# Designing a minibinder for a Lactiplantibacillus quinolone resistance protein

The target is a quinolone resistance protein from Lactiplantibacillus.

Target sequence: MNAPKIDPTILPAIDLLTIRTAEDQLLANGAVVQQTVTNLTLTHPLIEQCYFENTILSENDFERLELTDVIFKNCDLSNGNFEQASLYRVQFENCKLVGATFDDGYFKDVSFKNCQLNLANFNATKFTAVTFTDSRLSDVNCMESTLKQVQFTTCDLNNADFTNTNLSKQDLRTCEFKALRVQPFDLRGCRVNELQALYFANQFLQLRIE

Starting minibinder: MSDEEKEEQEIYDDFEFSFIRLKKSAEKVRDSKDKGELTKPMIDRLKKYYSEFADHFKDLVEFLEK

Co-folded model of the target and the binder:
Amino acid sequence: MNAPKIDPTILPAIDLLTIRTAEDQLLANGAVVQQTVTNLTLTHPLIEQCYFENTILSENDFERLELTDVIFKNCDLSNGNFEQASLYRVQFENCKLVGATFDDGYFKDVSFKNCQLNLANFNATKFTAVTFTDSRLSDVNCMESTLKQVQFTTCDLNNADFTNTNLSKQDLRTCEFKALRVQPFDLRGCRVNELQALYFANQFLQLRIE
Amino acid sequence: MSDEEKEEQEIYDDFEFSFIRLKKSAEKVRDSKDKGELTKPMIDRLKKYYSEFADHFKDLVEFLEK
């Protein structure tokens, strides 16, 4: 997995709202710190080589957003529309993405660390080299998606929906869930702990475990 | 997975992702042209993504011809 190719310590401060009038709706080579931008609609915006810190970006409509070499630290992207987004070499650290949608998205070299992704949508999304660490993904939808080199480490996956998403190469042993939706043939080869195995046996076979 | 199988997978992954970026850039060029908003930087980005795709295509072909 490749990290974002930026050095946040040398990026000049920039104003996020300049993207509204920027040529190609491009924001590049800057740091966005302690700003609030909500309820903004941009079609196919581009953000490259930027660092976001302590910034509120909730409830924006950035359909087809392209991110390349971007870091978000302590940011709120909740309830954002990022359908058909492409993320390449992006890091989210201590971010809130509650209810954000990335349906029909493409992710390569992306990490989520200590993030709140509750109720987020990743349906019909292709992931390549993506990690979720110490993150809350309860009630996420990740249906009809492709997971290549994806890792979930110490995550809350309660009520996550992986219908028609292959989990055969996944290791869920460090994750927690009381319920998780997946088709039985997509679970074959998945590493699970004993409690998780009992949950799935009951769900697929209607066992009475007393 | 062998080292060769891992290398092959990475080559395909880079090729596929570069194609996706090229396709999205082409869509933006088309949509912007239709709206009379096409810019030279937008065309330059299309050329850049094509060059990146071409490099990954070459890597793929070279691997397959070993």

Nothing here was tested at the bench: all structures and effects on binding are model predictions.

## The binder's two helices

What does F17D+K28E do to the starting design?

Prediction: binding is greatly reduced. In the binder's first helix, F17 lies against target Y88, Y106 and K108, while K28 hydrogen-bonds to the backbone of target D24 and H44. The variant has no reliable pose. Losing an aromatic ring and bringing negative charge near target D24 could both hurt.

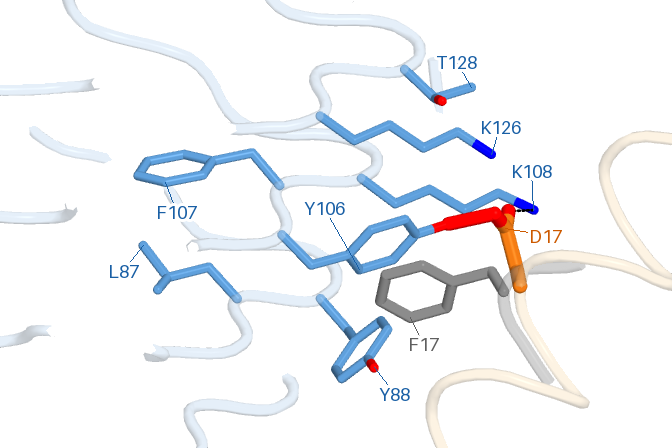
F17D near target Y88, Y106 and K108, with the old side chain gray, the new one orange and target residues blue. Only one of the repeated predictions is pictured each time, with dashes for its possible hydrogen bonds; some don't hold up in repeat predictions, and the text doesn't count them.

What about R21N+K28E?

Prediction: this variant also binds far more weakly. Binder R21, in the first helix, hydrogen-bonds to target T68, which the shorter asparagine may not reach. The model cannot place the variant with confidence, and either mutation could be responsible.

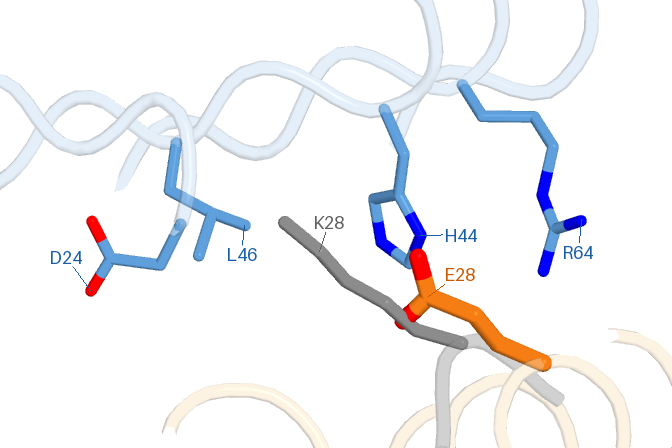
K28E beside target D24, H44, L46 and R64.

How does R45K fare?

Prediction: it underperforms in silico. From the second helix, binder R45 rests on target L46 and forms a salt bridge with target E48. Lysine keeps the charge but yields no dependable pose, suggesting that arginine's reach or its broad hydrogen-bonding tip matters.

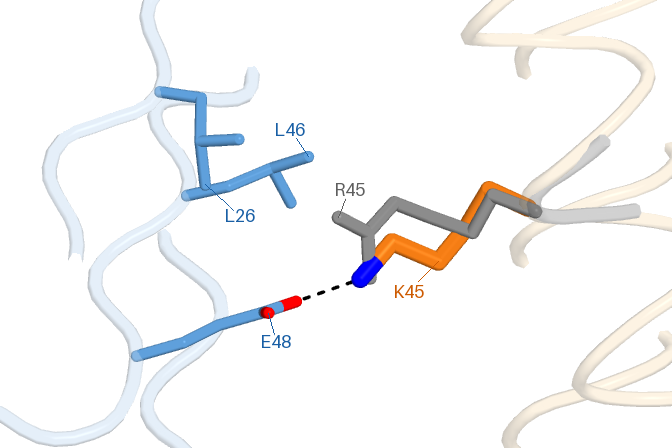
R45K with target L26, L46 and E48.

What happens with R21H?

Prediction: it impairs binding. The starting arginine reaches target T68, whereas with histidine the binder's placement becomes uncertain. This single mutation suggests that a shorter, mostly uncharged ring is a poor substitute.

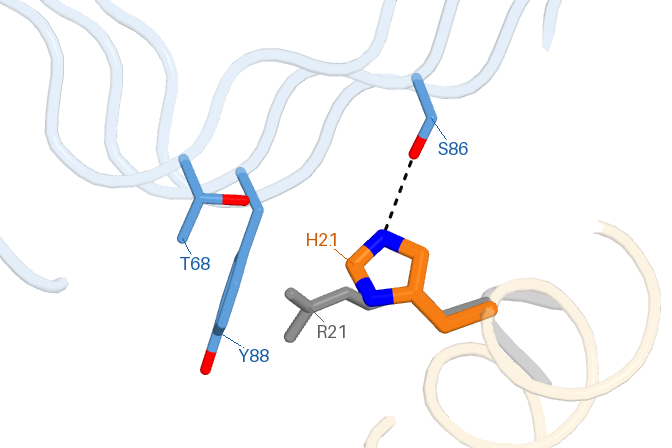
R21H near target T68, S86 and Y88.

What does K28F change?

Prediction: binding is improved. Phenylalanine gives up lysine's hydrogen bonds to the backbone of target D24 and H44 but stays against H44, where a flat ring may fit better.

Other contacts shift too. Binder R21 gains hydrogen bonds to target S86 and the L67 backbone, binder K24 loses contact with target S86 and the Q84 backbone, and binder R45 loses its bridge to target E48. K28F is carried forward into the best design so far.

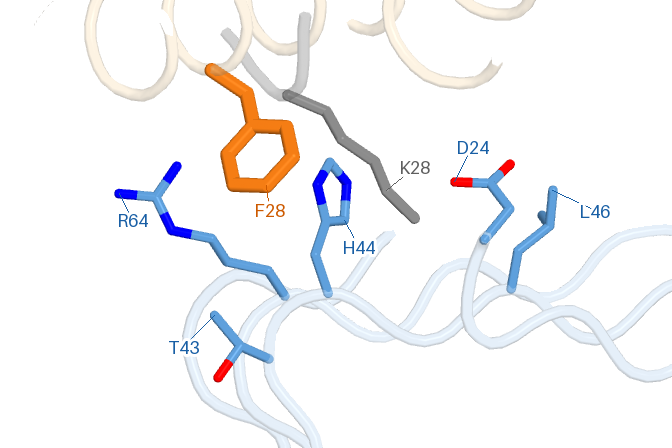
K28F beside target D24, H44 and L46.

## The edges and center of the interface

How does D13E+P41A compare with the K28F design?

Prediction: it comes out behind. In the first helix, binder E13 preserves aspartate's contact with target T128 and its salt bridge to K148. In the second, binder A41 touches target E23 and D24, as proline did. These contacts do not explain the decline.

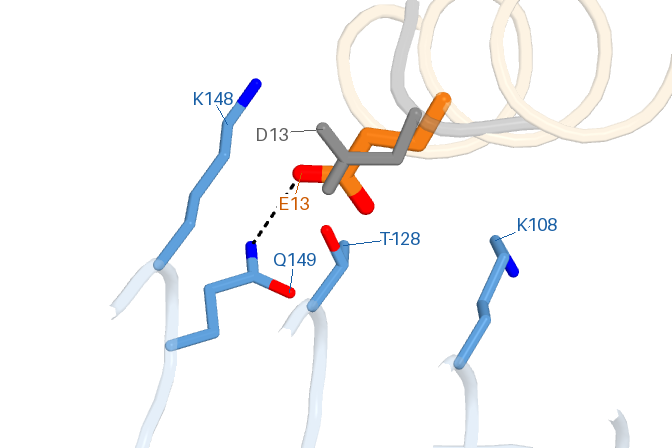
D13E among target K108, T128, K148 and Q149.

What is the effect of F17Y+F28G?

Prediction: binding is sharply reduced, and no convincing complex emerges. Tyrosine adds a hydroxyl to the binder ring lying against target Y88, Y106 and K108. Glycine removes the ring beside target H44 and tends to destabilize helices, so tyrosine cannot be judged separately.

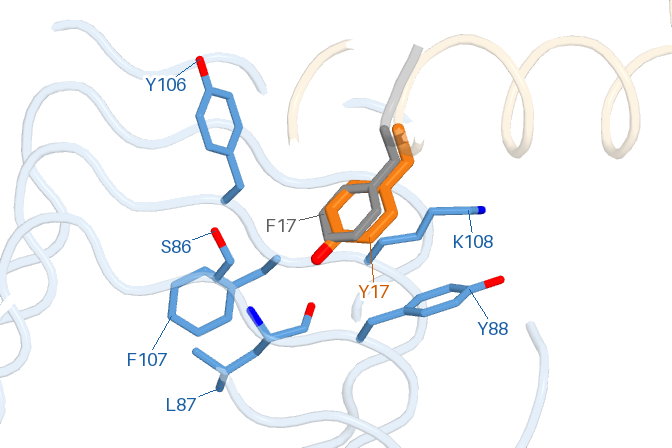
F17Y near target Y88, Y106 and K108.

And D13K+R45K?

Prediction: the pair falls far behind. D13K replaces the salt-bridge partner of target K148 with a like charge. In the best design so far, binder R45 bridges target D24 and E66, hydrogen-bonds to H44 and touches L46, a network lysine would probably struggle to maintain. The variant's pose is unresolved, but charge repulsion may compound the cost already seen with R45K.

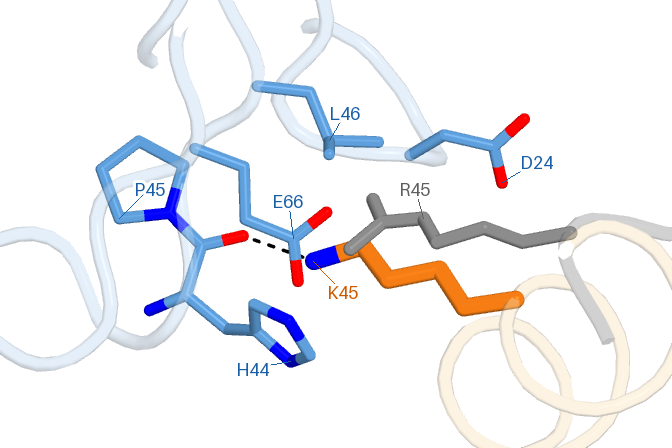
R45K with target D24, H44, L46 and E66.

Where does Q9Y+F17M land?

Prediction: it binds much more weakly, with no trustworthy pose. Binder Q9, early in the first helix, only grazes target K148 and Q149, whereas F17 sits against target Y88 and Y106. Flexible methionine may fill that space less well than a ring, though the bulky new tyrosine could also interfere.

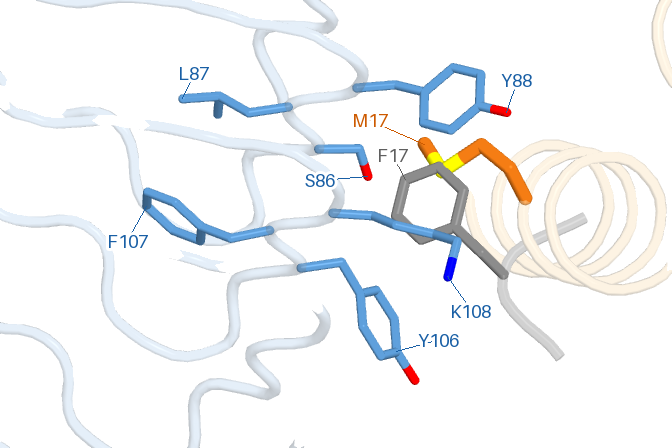
F17M near target Y88, Y106 and K108.

What follows from R21S+F28L?

Prediction: it underperforms by a wide margin. Binder R21 hydrogen-bonds to target T68, S86 and the L67 backbone, which serine is probably too short to reproduce. Leucine keeps binder position 28 hydrophobic but lacks the flat face that met target H44. The model finds no clear docking arrangement.

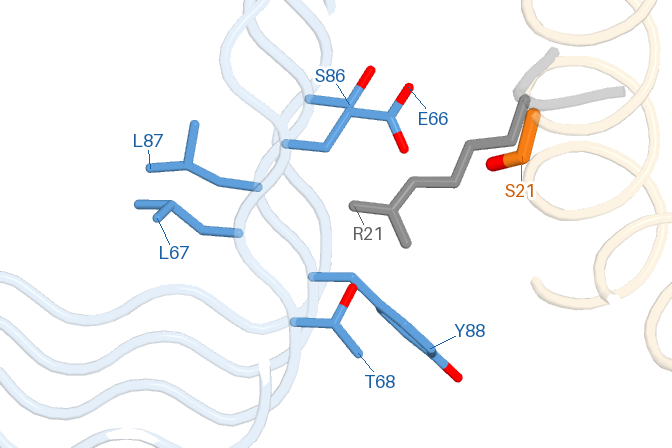
R21S near target L67, T68, S86 and Y88.

What does I20K do?

Prediction: binding is strongly impaired. Binder I20, in the first helix, leans on the ring of target Y106, and lysine leaves the complex poorly defined. The likely problem is replacing a compact hydrophobic group with a positive charge near target K126.

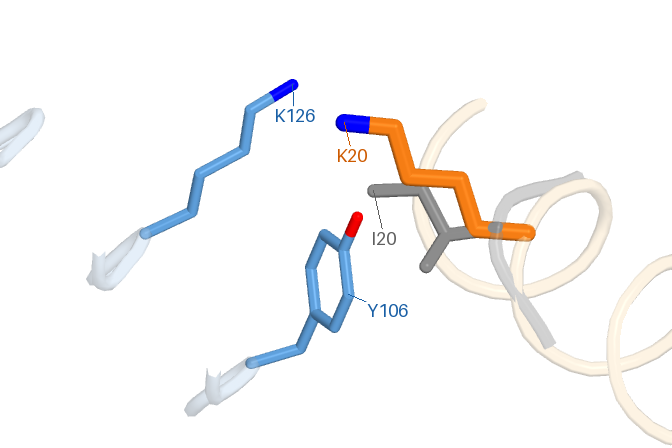
I20K beside target Y106 and K126.

How about R21S+K48L?

Prediction: it comes out well behind. Besides removing the arginine that bonds to target T68 and S86, this variant removes the charge on binder K48, which pairs with target E48 from the second helix. Both losses could contribute, and there is no credible pose to separate them.

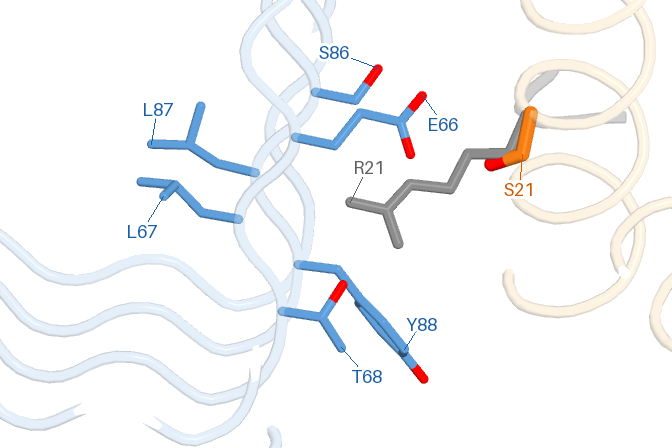
R21S with target E66, L67, T68 and S86.

How does D13Q+R21N perform?

Prediction: binding is heavily reduced, and the binder's position is uncertain. Glutamine cannot form the salt bridge that binder D13 makes with target K148, and asparagine lacks the reach of R21 toward target T68. Neutral amides appear unable to stand in for this pair of charged residues.

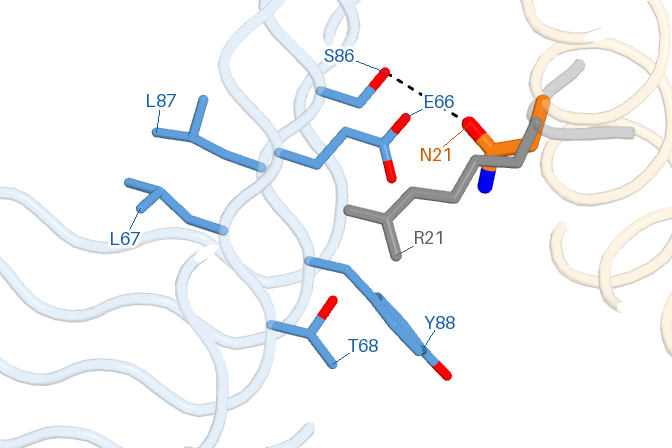
R21N near target L67, T68 and S86.

## The first helix and the start of the second

What does Q9F+F17S bring?

Prediction: it binds far more weakly. Binder F9 settles against target Q149, which glutamine only brushed. Binder S17 still touches target Y106 and hydrogen-bonds to K108, but loses phenylalanine's contact with Y88.

Binder D13, E16 and R21 gain salt bridges to target K108, K148 and E66, respectively, while D13 leaves target T128 and R21 loses its backbone hydrogen bonds. The new polar contacts apparently cannot offset the losses, of which the missing ring is plausibly the most costly.

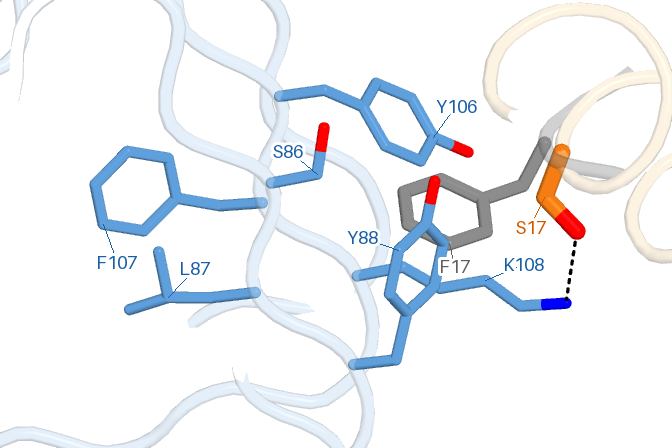
F17S among target Y88, Y106 and K108.

What happens with Q9E+P41S?

Prediction: binding is essentially unchanged. Binder E9 adds a salt bridge to target K148. Binder S41 keeps proline's contacts with target E23 and D24 and adds a hydrogen bond to D24. Such peripheral bonds may gain little because water competes for the same groups. Neither mutation is kept.

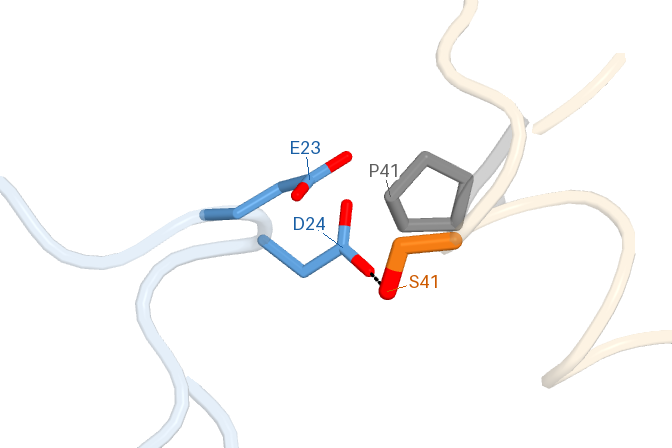
P41S beside target E23 and D24.

How does Q9M+K24M compare?

Prediction: it binds more tightly. Binder M9 makes firmer contact with target Q149 than glutamine did. Further along the first helix, M24 gives up lysine's hydrogen bond to target Q84 but stays against Y106. Binder D31 also gains a salt bridge to target R64.

Methionine offers lysine-like reach without a charge to shield from water, which may help at position 24, though neither mutation is tried alone. Both join K28F in the best design so far.

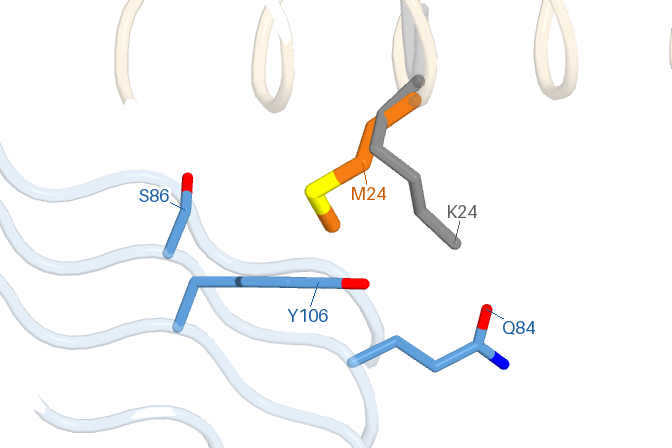
K24M near target Q84, S86 and Y106.

What does S32R+M42A do?

Prediction: it outperforms the best design so far in silico. Late in the first helix, binder S32 has no consistent target contact, and arginine only skims target D24 and Q25. In the second helix, A42 brushes target D24, as methionine did.

Elsewhere, binder E16 gains a bridge to target K148 and M24 meets target E66. Binder R21 moves against target Y88, losing its hydrogen bonds to S86 and the L67 backbone. The mutated residues' own contacts explain little, so the gain may reflect a shift in how the binder sits. Both mutations are kept.

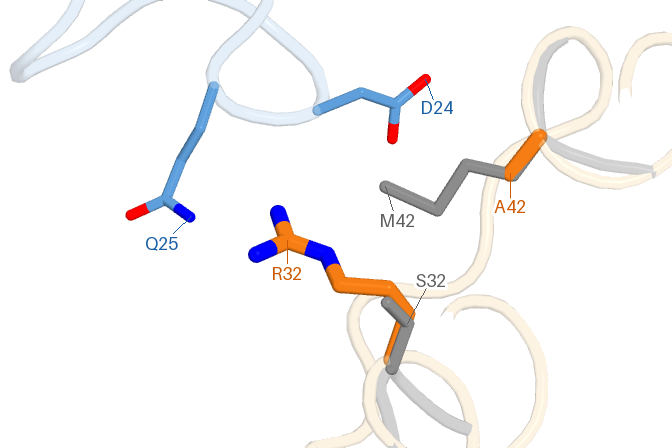
S32R+M42A near target D24 and Q25, with the old binder laid onto the new pose.

## The whole interface

The best design overall carries Q9M+K24M+K28F+S32R+M42A. It has a confidently modelled interface and is predicted to bind much more tightly than the starting design.

Final minibinder: MSDEEKEEMEIYDDFEFSFIRLKMSAEFVRDRKDKGELTKPAIDRLKKYYSEFADHFKDLVEFLEK

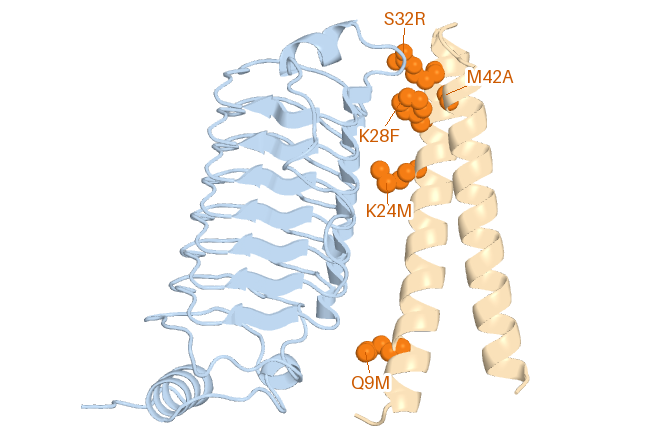
The final complex, with the target pale blue, the binder pale orange and side chains that differ from the start shown as orange spheres.

## What this target wants from a binder

The predictions favor a hydrophobic strip along the binder's first helix. F17 covers target Y88, Y106 and K108, I20 meets Y106, and F28 lies against D24, H44 and L46. The evidence for I20 and F28 includes single mutations, while F17 is only ever changed alongside another residue. The methionines are favored as a pair, with M9 against target Q149 and M24 ending up against E66 and S86.

Around that strip, the predictions favor complementary charges. Binder D13, D14 and E16 face the positive patch of target K108, K126 and K148. Arginine is preferred at binder position 21, reaching target T68 and Y88, and at 45, pairing with target E48 and E66. In the connecting loop, binder T39 contacts target E23 and D24, though it is never varied. R32 and A42 are favored together despite little direct contact.

The predictions argue against lysine at binder position 20 and against replacing R21 or R45, even with lysine at 45. Variants that replace D13 or F17, or put glutamate at 28, also fall behind, always with a second mutation. Extra polar contacts at the rim, as in Q9E+P41S, bring no predicted gain.